Antibody replacements against a GIY-YIG domain protein

A tryptophan on a helix, offering its broad indole ring to the antibody, was the most distinctive residue of this site. The target was a GIY-YIG domain-containing protein from Bacillota, possibly a single domain of it, and the binder was an antibody Fv. All structures and changes in binding described here were predicted, not measured.

Target sequence: MINNYKSSHVEKFKKLKAPEKDGFYTYILLCDDGSLYTGWTVNLAKRIDTHNSGSGAKYTSTRVPVDLVYYEEFDNRSEAMSREWHIKKMTREAKEQLITKL

Starting Fv: VH: QVQLVQSGAEVKKPGASVKVSCKGSGYFSAEDQIHWVRQAPGQRLEWIGEILPDDGVTYYNQKFKGRVTLTVDISASTAYMELSSLRSEDTAVYYCARAGSDYYSLYPMDVWGQGTLVTVSS VL: DVVMTQSPLSLPVTPGEPASISCRSSQSLETSFGSVFLNWYLQKPGQSPQLLIYGMSNRYSGVPDRFSGSGSGTDFTLKISRVEAEDVGVYYCMQLFELPYTFGQGTKVEIK

Computed backbone of the complex, before any changes:
Amino acid sequence: MINNYKSSHVEKFKKLKAPEKDGFYTYILLCDDGSLYTGWTVNLAKRIDTHNSGSGAKYTSTRVPVDLVYYEEFDNRSEAMSREWHIKKMTREAKEQLITKL
Amino acid sequence: QVQLVQSGAEVKKPGASVKVSCKGSGYFSAEDQIHWVRQAPGQRLEWIGEILPDDGVTYYNQKFKGRVTLTVDISASTAYMELSSLRSEDTAVYYCARAGSDYYSLYPMDVWGQGTLVTVSS
Amino acid sequence: DVVMTQSPLSLPVTPGEPASISCRSSQSLETSFGSVFLNWYLQKPGQSPQLLIYGMSNRYSGVPDRFSGSGSGTDFTLKISRVEAEDVGVYYCMQLFELPYTFGQGTKVEIK
Repeated sequence: MINNYKSSHVEKFKKLKAPEKDGFYTYILLCDDGSLYTGWTVNLAKRIDTHNSGSGAKYTSTRVPVDLVYYEEFDNRSEAMSREWHIKKMTREAKEQLITKL
Repeated sequence: QVQLVQSGAEVKKPGASVKVSCKGSGYFSAEDQIHWVRQAPGQRLEWIGEILPDDGVTYYNQKFKGRVTLTVDISASTAYMELSSLRSEDTAVYYCARAGSDYYSLYPMDVWGQGTLVTVSS
Repeated sequence: DVVMTQSPLSLPVTPGEPASISCRSSQSLETSFGSVFLNWYLQKPGQSPQLLIYGMSNRYSGVPDRFSGSGSGTDFTLKISRVEAEDVGVYYCMQLFELPYTFGQGTKVEIK
């Protein structure tokens, strides 16, 4: 658990509305414990609902509710999955820079 | 940790259908991909298709166009492959496989069922 | 469809000696982010396939470090530094870059 996110992150990340259209998305969730979760999906709005029901991923099932804080859309699934893996390797600081500014 | 157990061997006549089940030892997560792969005698592995349990989205190898249907029953942790209009060349071992997200994976099929032999003969 | 071509198709080995299996794809398997969607599987006699290498060079959990993968965007190699008797079976490369996913012909490794 990253303690500074429980105490200091209340308004740090804007919560985003997920697109409801099918596509190829790489996304980042802010979990209830302040941690960041990265995934990919073809329907982001539905995936967020699934995470919040507790069956989205092993990691998020004990950390609901989750909020969408970042996403990117790609032309195909290989690019989305590759970006997901790339983001998963980032440090917390790099993920925060990705979410807040770019 | 995750195990996939498939239904037993089947003998079918040409023109029939077969439905193979694939039960997971735990729930399928939204991140999982459930793949189906077959291997005819003496042949290479052949990808049939996949289903995403979250929303039921499917992708099929066009070779099986119109003959294969993949479904998942999330509450039963079971995936199904139905292949219709069977021909003798459909004789093969059929595998289900799970590709799940882990922190460093690119969704490889890392857990495989034991295989189901489907024999199509007159 | 992406065509995957393996060589050799048959590879008799003496235990303790190295082995090398080549795999070539008909197009690049590399994404804009540098990921390479190329996996290696071993199918031991009478068993389901098992994952050895994913993403061209990443060893799957529990796979001995005598197995290694390398390559470029279209040319890939699986190496076994010292073959053991338990390594016999058919090795497949597989691309996951473009649907439909496709496998190589297989390389049968056996004790000579």

Numbering ran sequentially along each chain rather than by an antibody scheme. In the starting model, heavy CDR-H3 lay against that tryptophan, target W85, and against target W40, M81 and E84. CDR-H1 and CDR-H2 met the region around target R47, while the light chain followed the helix from target R77 to R83. This Fv was the first lead, and each mutant was made from the current lead and compared with it.

1. Following light F33L in CDR-L1, the complex showed essentially unchanged predicted binding. The phenylalanine had rested against target F74, S82 and R83, whereas the smaller leucine kept only R83 and picked up H86. Elsewhere, heavy Y59 lost its contact with target R77. An aliphatic group seemed an adequate substitute for the ring, but the replacement was not kept.

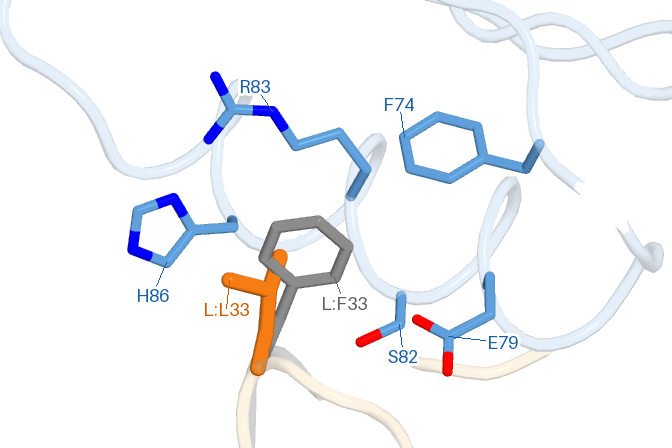
Light F33L, with the old side chain in gray, the new one in orange and target F74, S82, R83 and H86 in blue. Only one of the repeated predictions is pictured each time, with dashes for its possible hydrogen bonds; the discussion ignores those that don't recur across predictions.

2. Binding was modelled for light S35T in CDR-L1, which neither helped nor hurt. Threonine preserved the serine's hydrogen bond and packing with target S82 and, being a methyl group larger, also reached target W85. Heavy Y59 again slipped off target R77, and the current lead stayed.

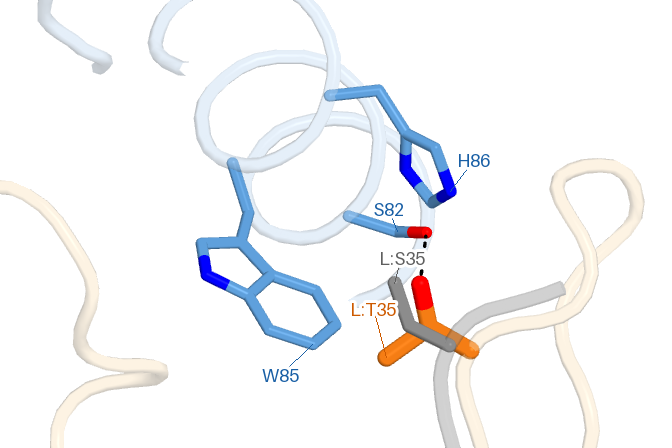
Light S35T beside target S82, W85 and H86.

3. The computed verdict on heavy S29A in CDR-H1 was little change in binding. Serine had only grazed the target loop at S55, G56 and A57, and alanine made no lasting contact. The hydroxyl had probably contributed little.

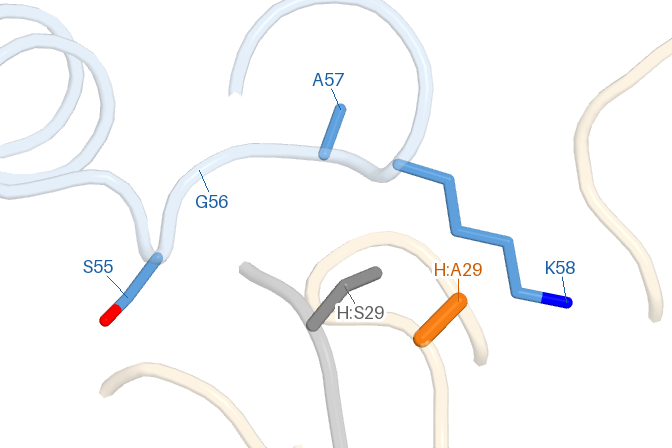
Heavy S29A and the target stretch from S55 to K58.

4. After heavy L106V in CDR-H3, predicted binding stayed about the same. Leucine had leaned on target W85, while the shorter valine merely brushed target M81, and heavy Y59 left target R77. Leucine against tryptophan is a natural hydrophobic pairing, yet this one appeared dispensable.

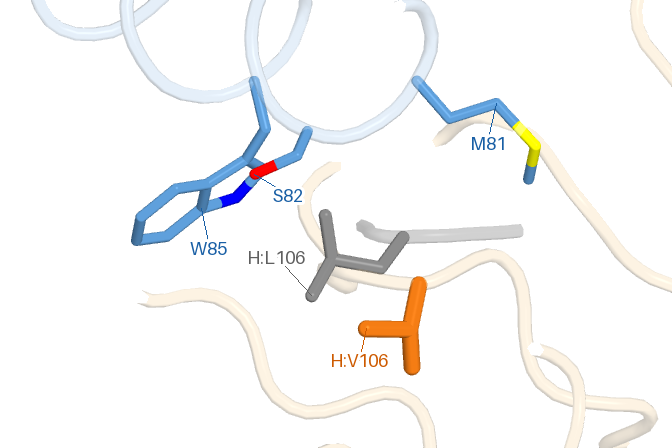
Heavy L106V near target M81, S82 and W85.

5. Binding was next computed for heavy L106N, which made no clear difference. Like valine, the polar asparagine gave up target W85 and only skimmed M81, with the same loss at heavy Y59. Together, the two mutants suggested that the position depended little on a hydrophobic side chain. Leucine was retained.

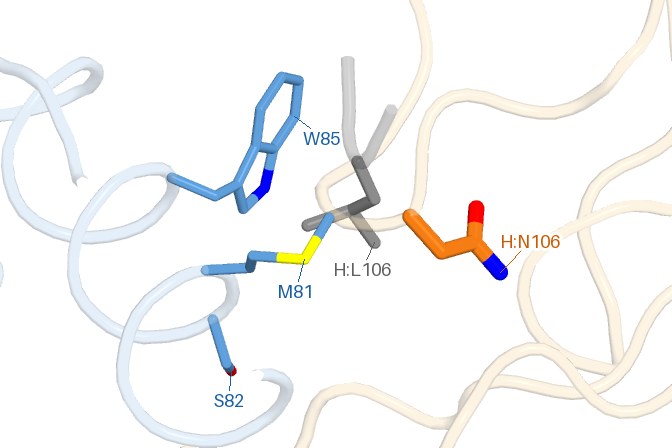
Heavy L106N with target M81, S82 and W85.

6. For heavy E31I in CDR-H1, the verdict was unchanged predicted binding. Glutamate had touched target Y37 and hydrogen-bonded to it, whereas isoleucine found no stable partner. The heavy Y59 contact with target R77 also lapsed. Hydrogen bonds at a protein surface compete with water, which may explain why this one cost so little to remove.

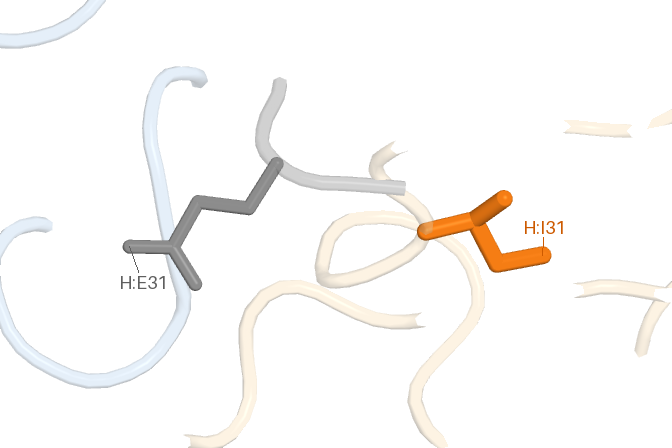
Heavy E31I, with the old binder laid onto the new pose and no target residue close enough to draw.

7. Following heavy S29N, the modelled complex bound about as well as the current lead. The serine's faint contacts with target S55 through A57 gave way to an equally faint one with target K58. Neither a smaller nor a larger side chain had gained a real hold from this CDR-H1 position.

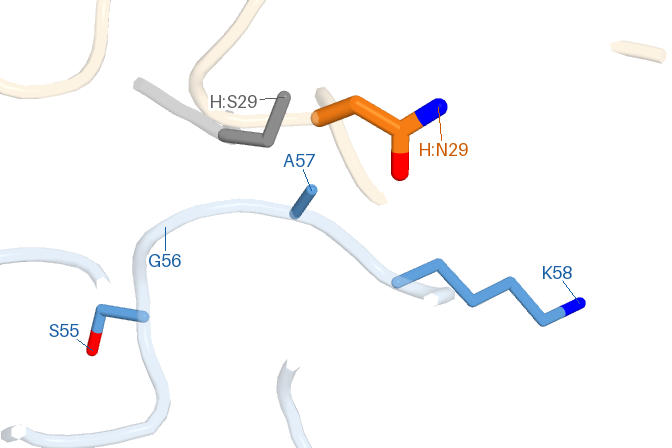
Heavy S29N alongside target S55, G56, A57 and K58.

8. Binding was evaluated for heavy A30Q in CDR-H1, which was predicted neither to help nor to hurt. Alanine had nestled against target R47 and G56, its backbone hydrogen-bonding to R47 and to the backbone of S55. Glutamine traded all of this for packing against target T50, and heavy Y59 lost target R77. The contacts did not explain why so much change was tolerated.

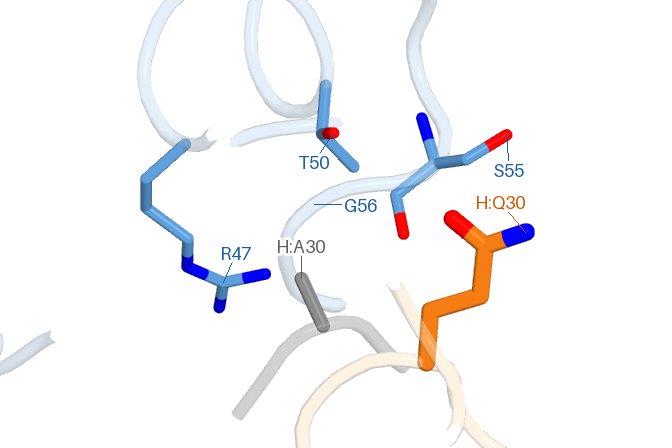
Heavy A30Q among target R47, T50, S55 and G56.

9. The predicted verdict on heavy Y59E in CDR-H2 was unchanged binding. Tyrosine had lain against target R77, but glutamate hardly reached it, and light Y101 lost its hydrogen bond to the same arginine. The new charge formed no salt bridge, perhaps because target R77 was already paired with heavy E50.

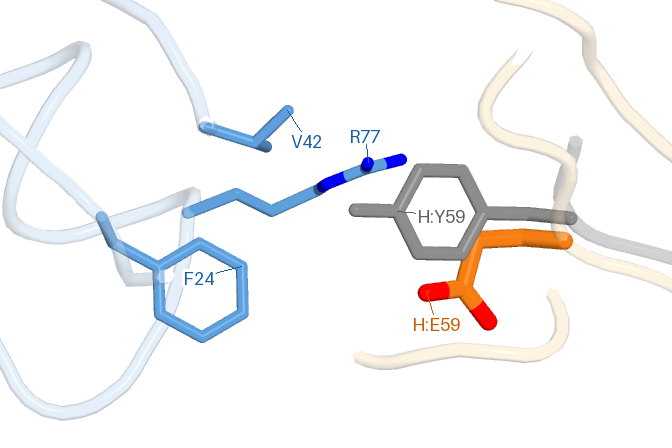
Heavy Y59E with target F24, V42 and R77.

10. With heavy L52I in CDR-H2, the complex showed much the same computed binding. Leucine had made no consistent contact, and its branched isomer only grazed target R47, apparently too lightly to matter. The starting Fv remained the current lead.

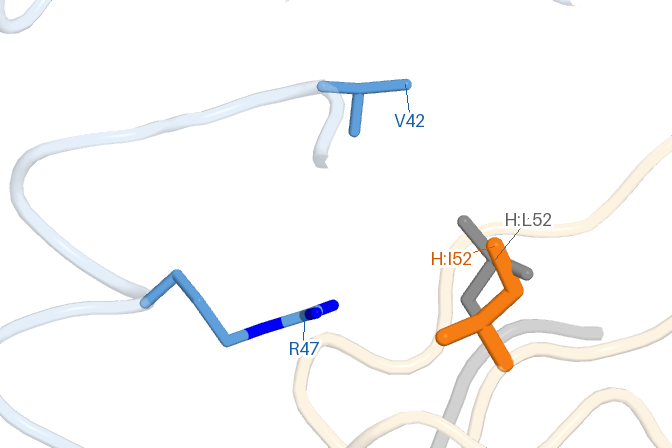
Heavy L52I near target V42 and R47.

11. Binding was modelled for heavy D110S in CDR-H3, which helped. Neither aspartate nor serine made steady contact with the target, although heavy D55 gained packing against target V42. Direct contacts therefore offered no explanation. Removing a charge near the base of CDR-H3 may have changed how the loop sat. This mutant became the current lead.

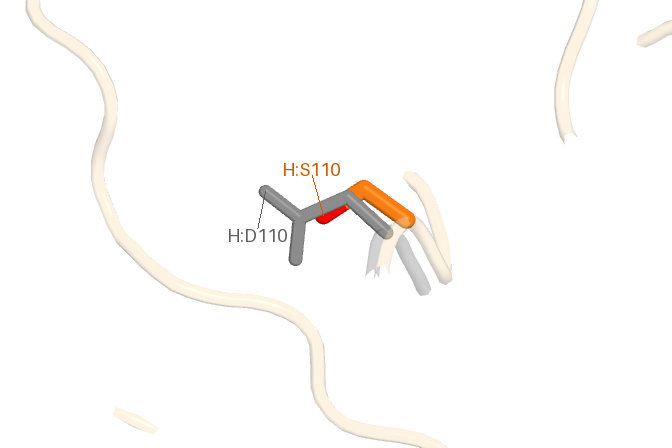
Heavy D110S, with no target residue near enough to draw.

12. The verdict on heavy Y104D in CDR-H3 was no real change in predicted binding. Tyrosine had skimmed target W85 and K88, and aspartate engaged neither, while light F97 gained packing against target S78. The acid was possibly too short to pair with the lysine, and it was not carried forward.

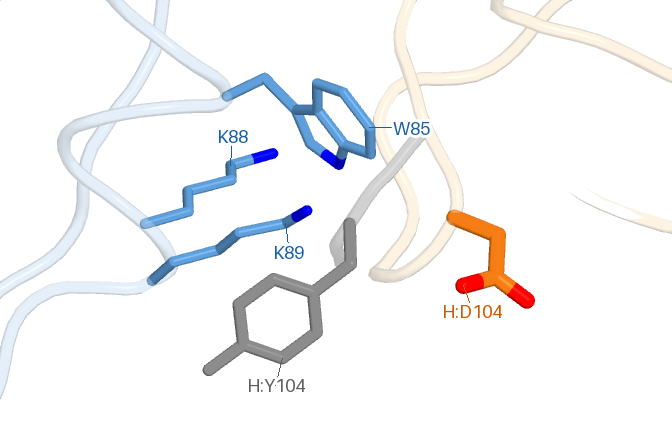
Heavy Y104D beside target W85, K88 and K89.

13. Following heavy D55E in CDR-H2, the complex showed improved predicted binding. Aspartate had touched target V42 and formed a salt bridge with target R47. Glutamate kept both interactions and added hydrogen bonds to target T41 and the V42 backbone, while heavy V57 also settled against V42. The extra methylene probably brought new partners within reach without sacrificing the charge pairing. The replacement joined heavy D110S in the current lead.

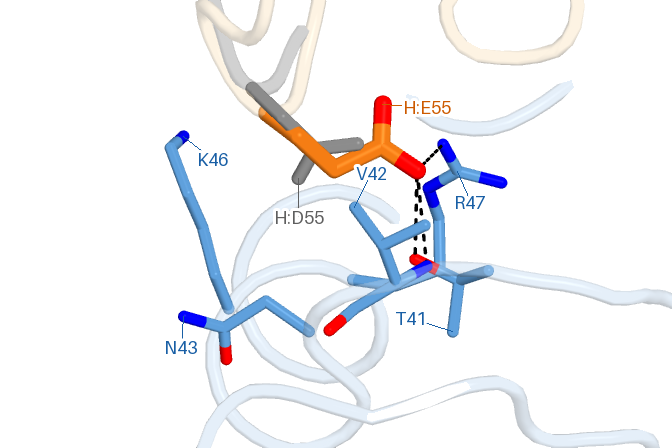
Heavy D55E with target T41, V42, N43, K46 and R47.

14. Binding was computed for heavy P53I in CDR-H2, which improved it. Neither residue held a contact with the target, and the only change elsewhere was that light F37 came away from target S82, so the contacts left the gain unexplained. Proline restricts the backbone, and replacing it may have eased the loop carrying heavy D54 and E55. Isoleucine was carried forward.

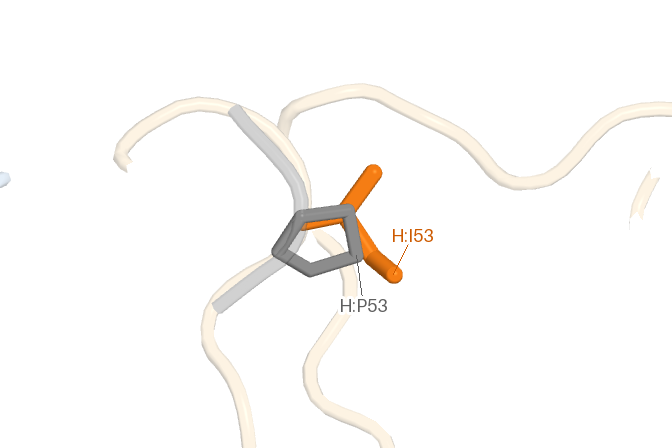
Heavy P53I, with no target residue within drawing distance.

15. The modelled verdict on light S35I was unchanged binding. Isoleucine lost the serine's hydrogen bond to target S82 but stayed against it and reached target W85. Heavy Y103 also met target K88, and light F37 returned to target S82. As with threonine, reaching the tryptophan brought no net benefit, and serine stayed.

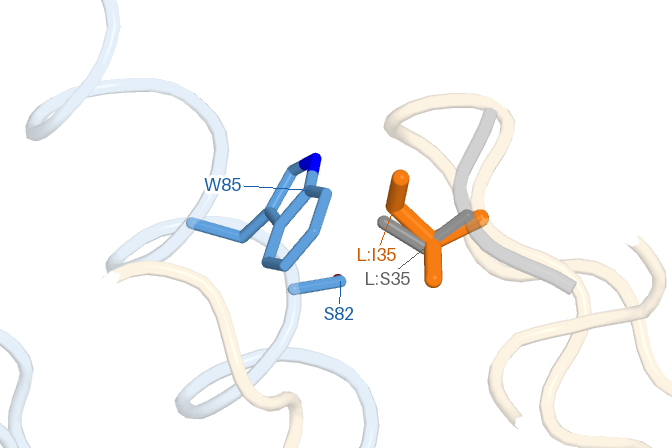
Light S35I next to target S82 and W85.

16. After light T31A in CDR-L1, the complex was expected to bind about as before. Threonine had fitted against target S78, E79 and S82 and hydrogen-bonded to S82, while alanine only brushed them. Light F33, S35 and F37 gained contacts with target H86, W85 and S82, respectively, which may have compensated. The current lead kept threonine.

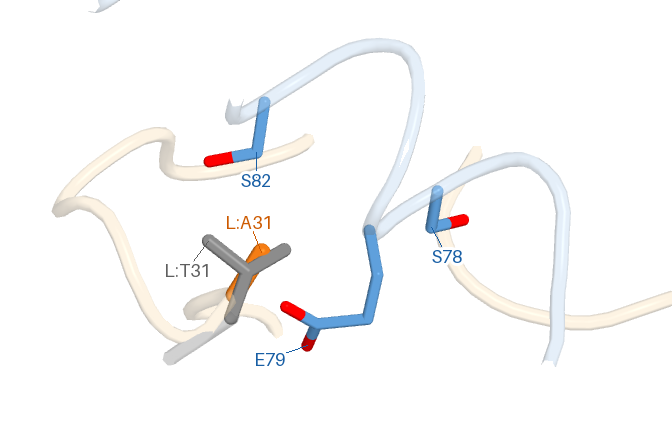
Light T31A facing target S78, E79 and S82.

17. Binding was evaluated for heavy D54E in CDR-H2, which was predicted to hurt it. Aspartate had formed salt bridges with both target K46 and R47. Glutamate kept the R47 bridge and the hydrogen bonds to target K46 and T50, but its K46 bridge gave way to simple packing. Neighboring heavy E55 also lost its hydrogen bond to the target V42 backbone. The longer acid probably overshot a spot that aspartate already fitted, and it was discarded.

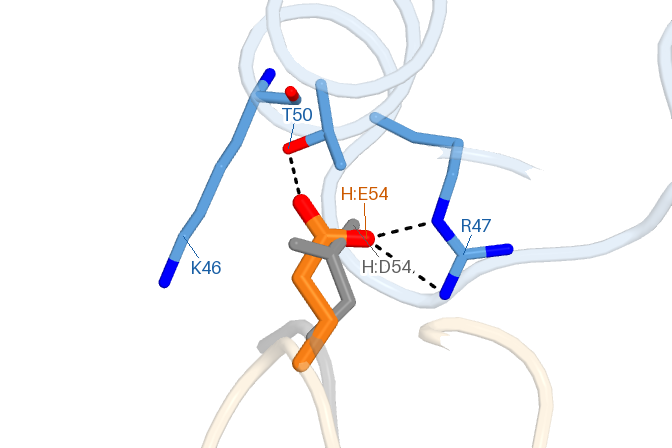
Heavy D54E among target K46, R47 and T50.

The best design combined heavy P53I, D55E and D110S. Its predicted binding was far better than that of the starting Fv, and its interface was modelled with confidence.

Final Fv: VH: QVQLVQSGAEVKKPGASVKVSCKGSGYFSAEDQIHWVRQAPGQRLEWIGEILIDEGVTYYNQKFKGRVTLTVDISASTAYMELSSLRSEDTAVYYCARAGSDYYSLYPMSVWGQGTLVTVSS VL: DVVMTQSPLSLPVTPGEPASISCRSSQSLETSFGSVFLNWYLQKPGQSPQLLIYGMSNRYSGVPDRFSGSGSGTDFTLKISRVEAEDVGVYYCMQLFELPYTFGQGTKVEIK

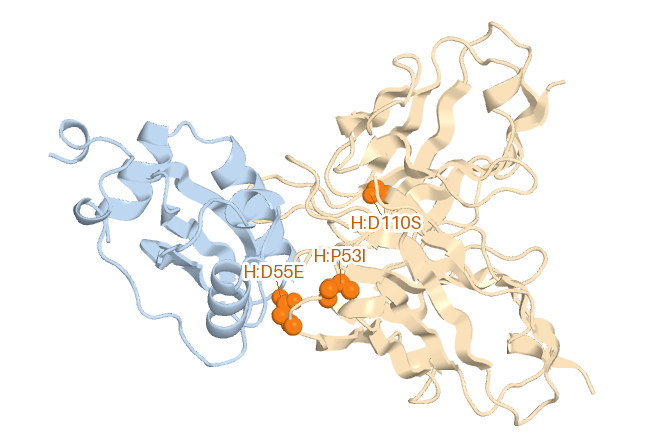
The whole final complex, with the target in pale blue, the binder in pale orange and the replaced side chains as orange spheres.

Against this target, the predictions favored CDR-H2 acids of well-matched length: aspartate at heavy 54 for target K46, R47 and T50, and glutamate at heavy 55 for target T41, V42 and R47. They also favored isoleucine at heavy 53 and serine at heavy 110, presumably through indirect effects on the loops.

The final interface also rested on an aromatic residue, heavy Y107, against target W40, M81 and E84, and on an acid, heavy E50, at target R77. Light S32 hydrogen-bonded to target E79, and light F37 and F97 lay around target S78. None of these was replaced, so their importance was inferred from contacts alone.

The replacements tried in CDR-H1 and CDR-L1 were tolerated without benefit, and neither adding nor removing contact with the conspicuous target W85 shifted predicted binding appreciably. The predictions argued against lengthening heavy 54 and gave no reward for placing an acid near a basic target residue when no salt bridge formed.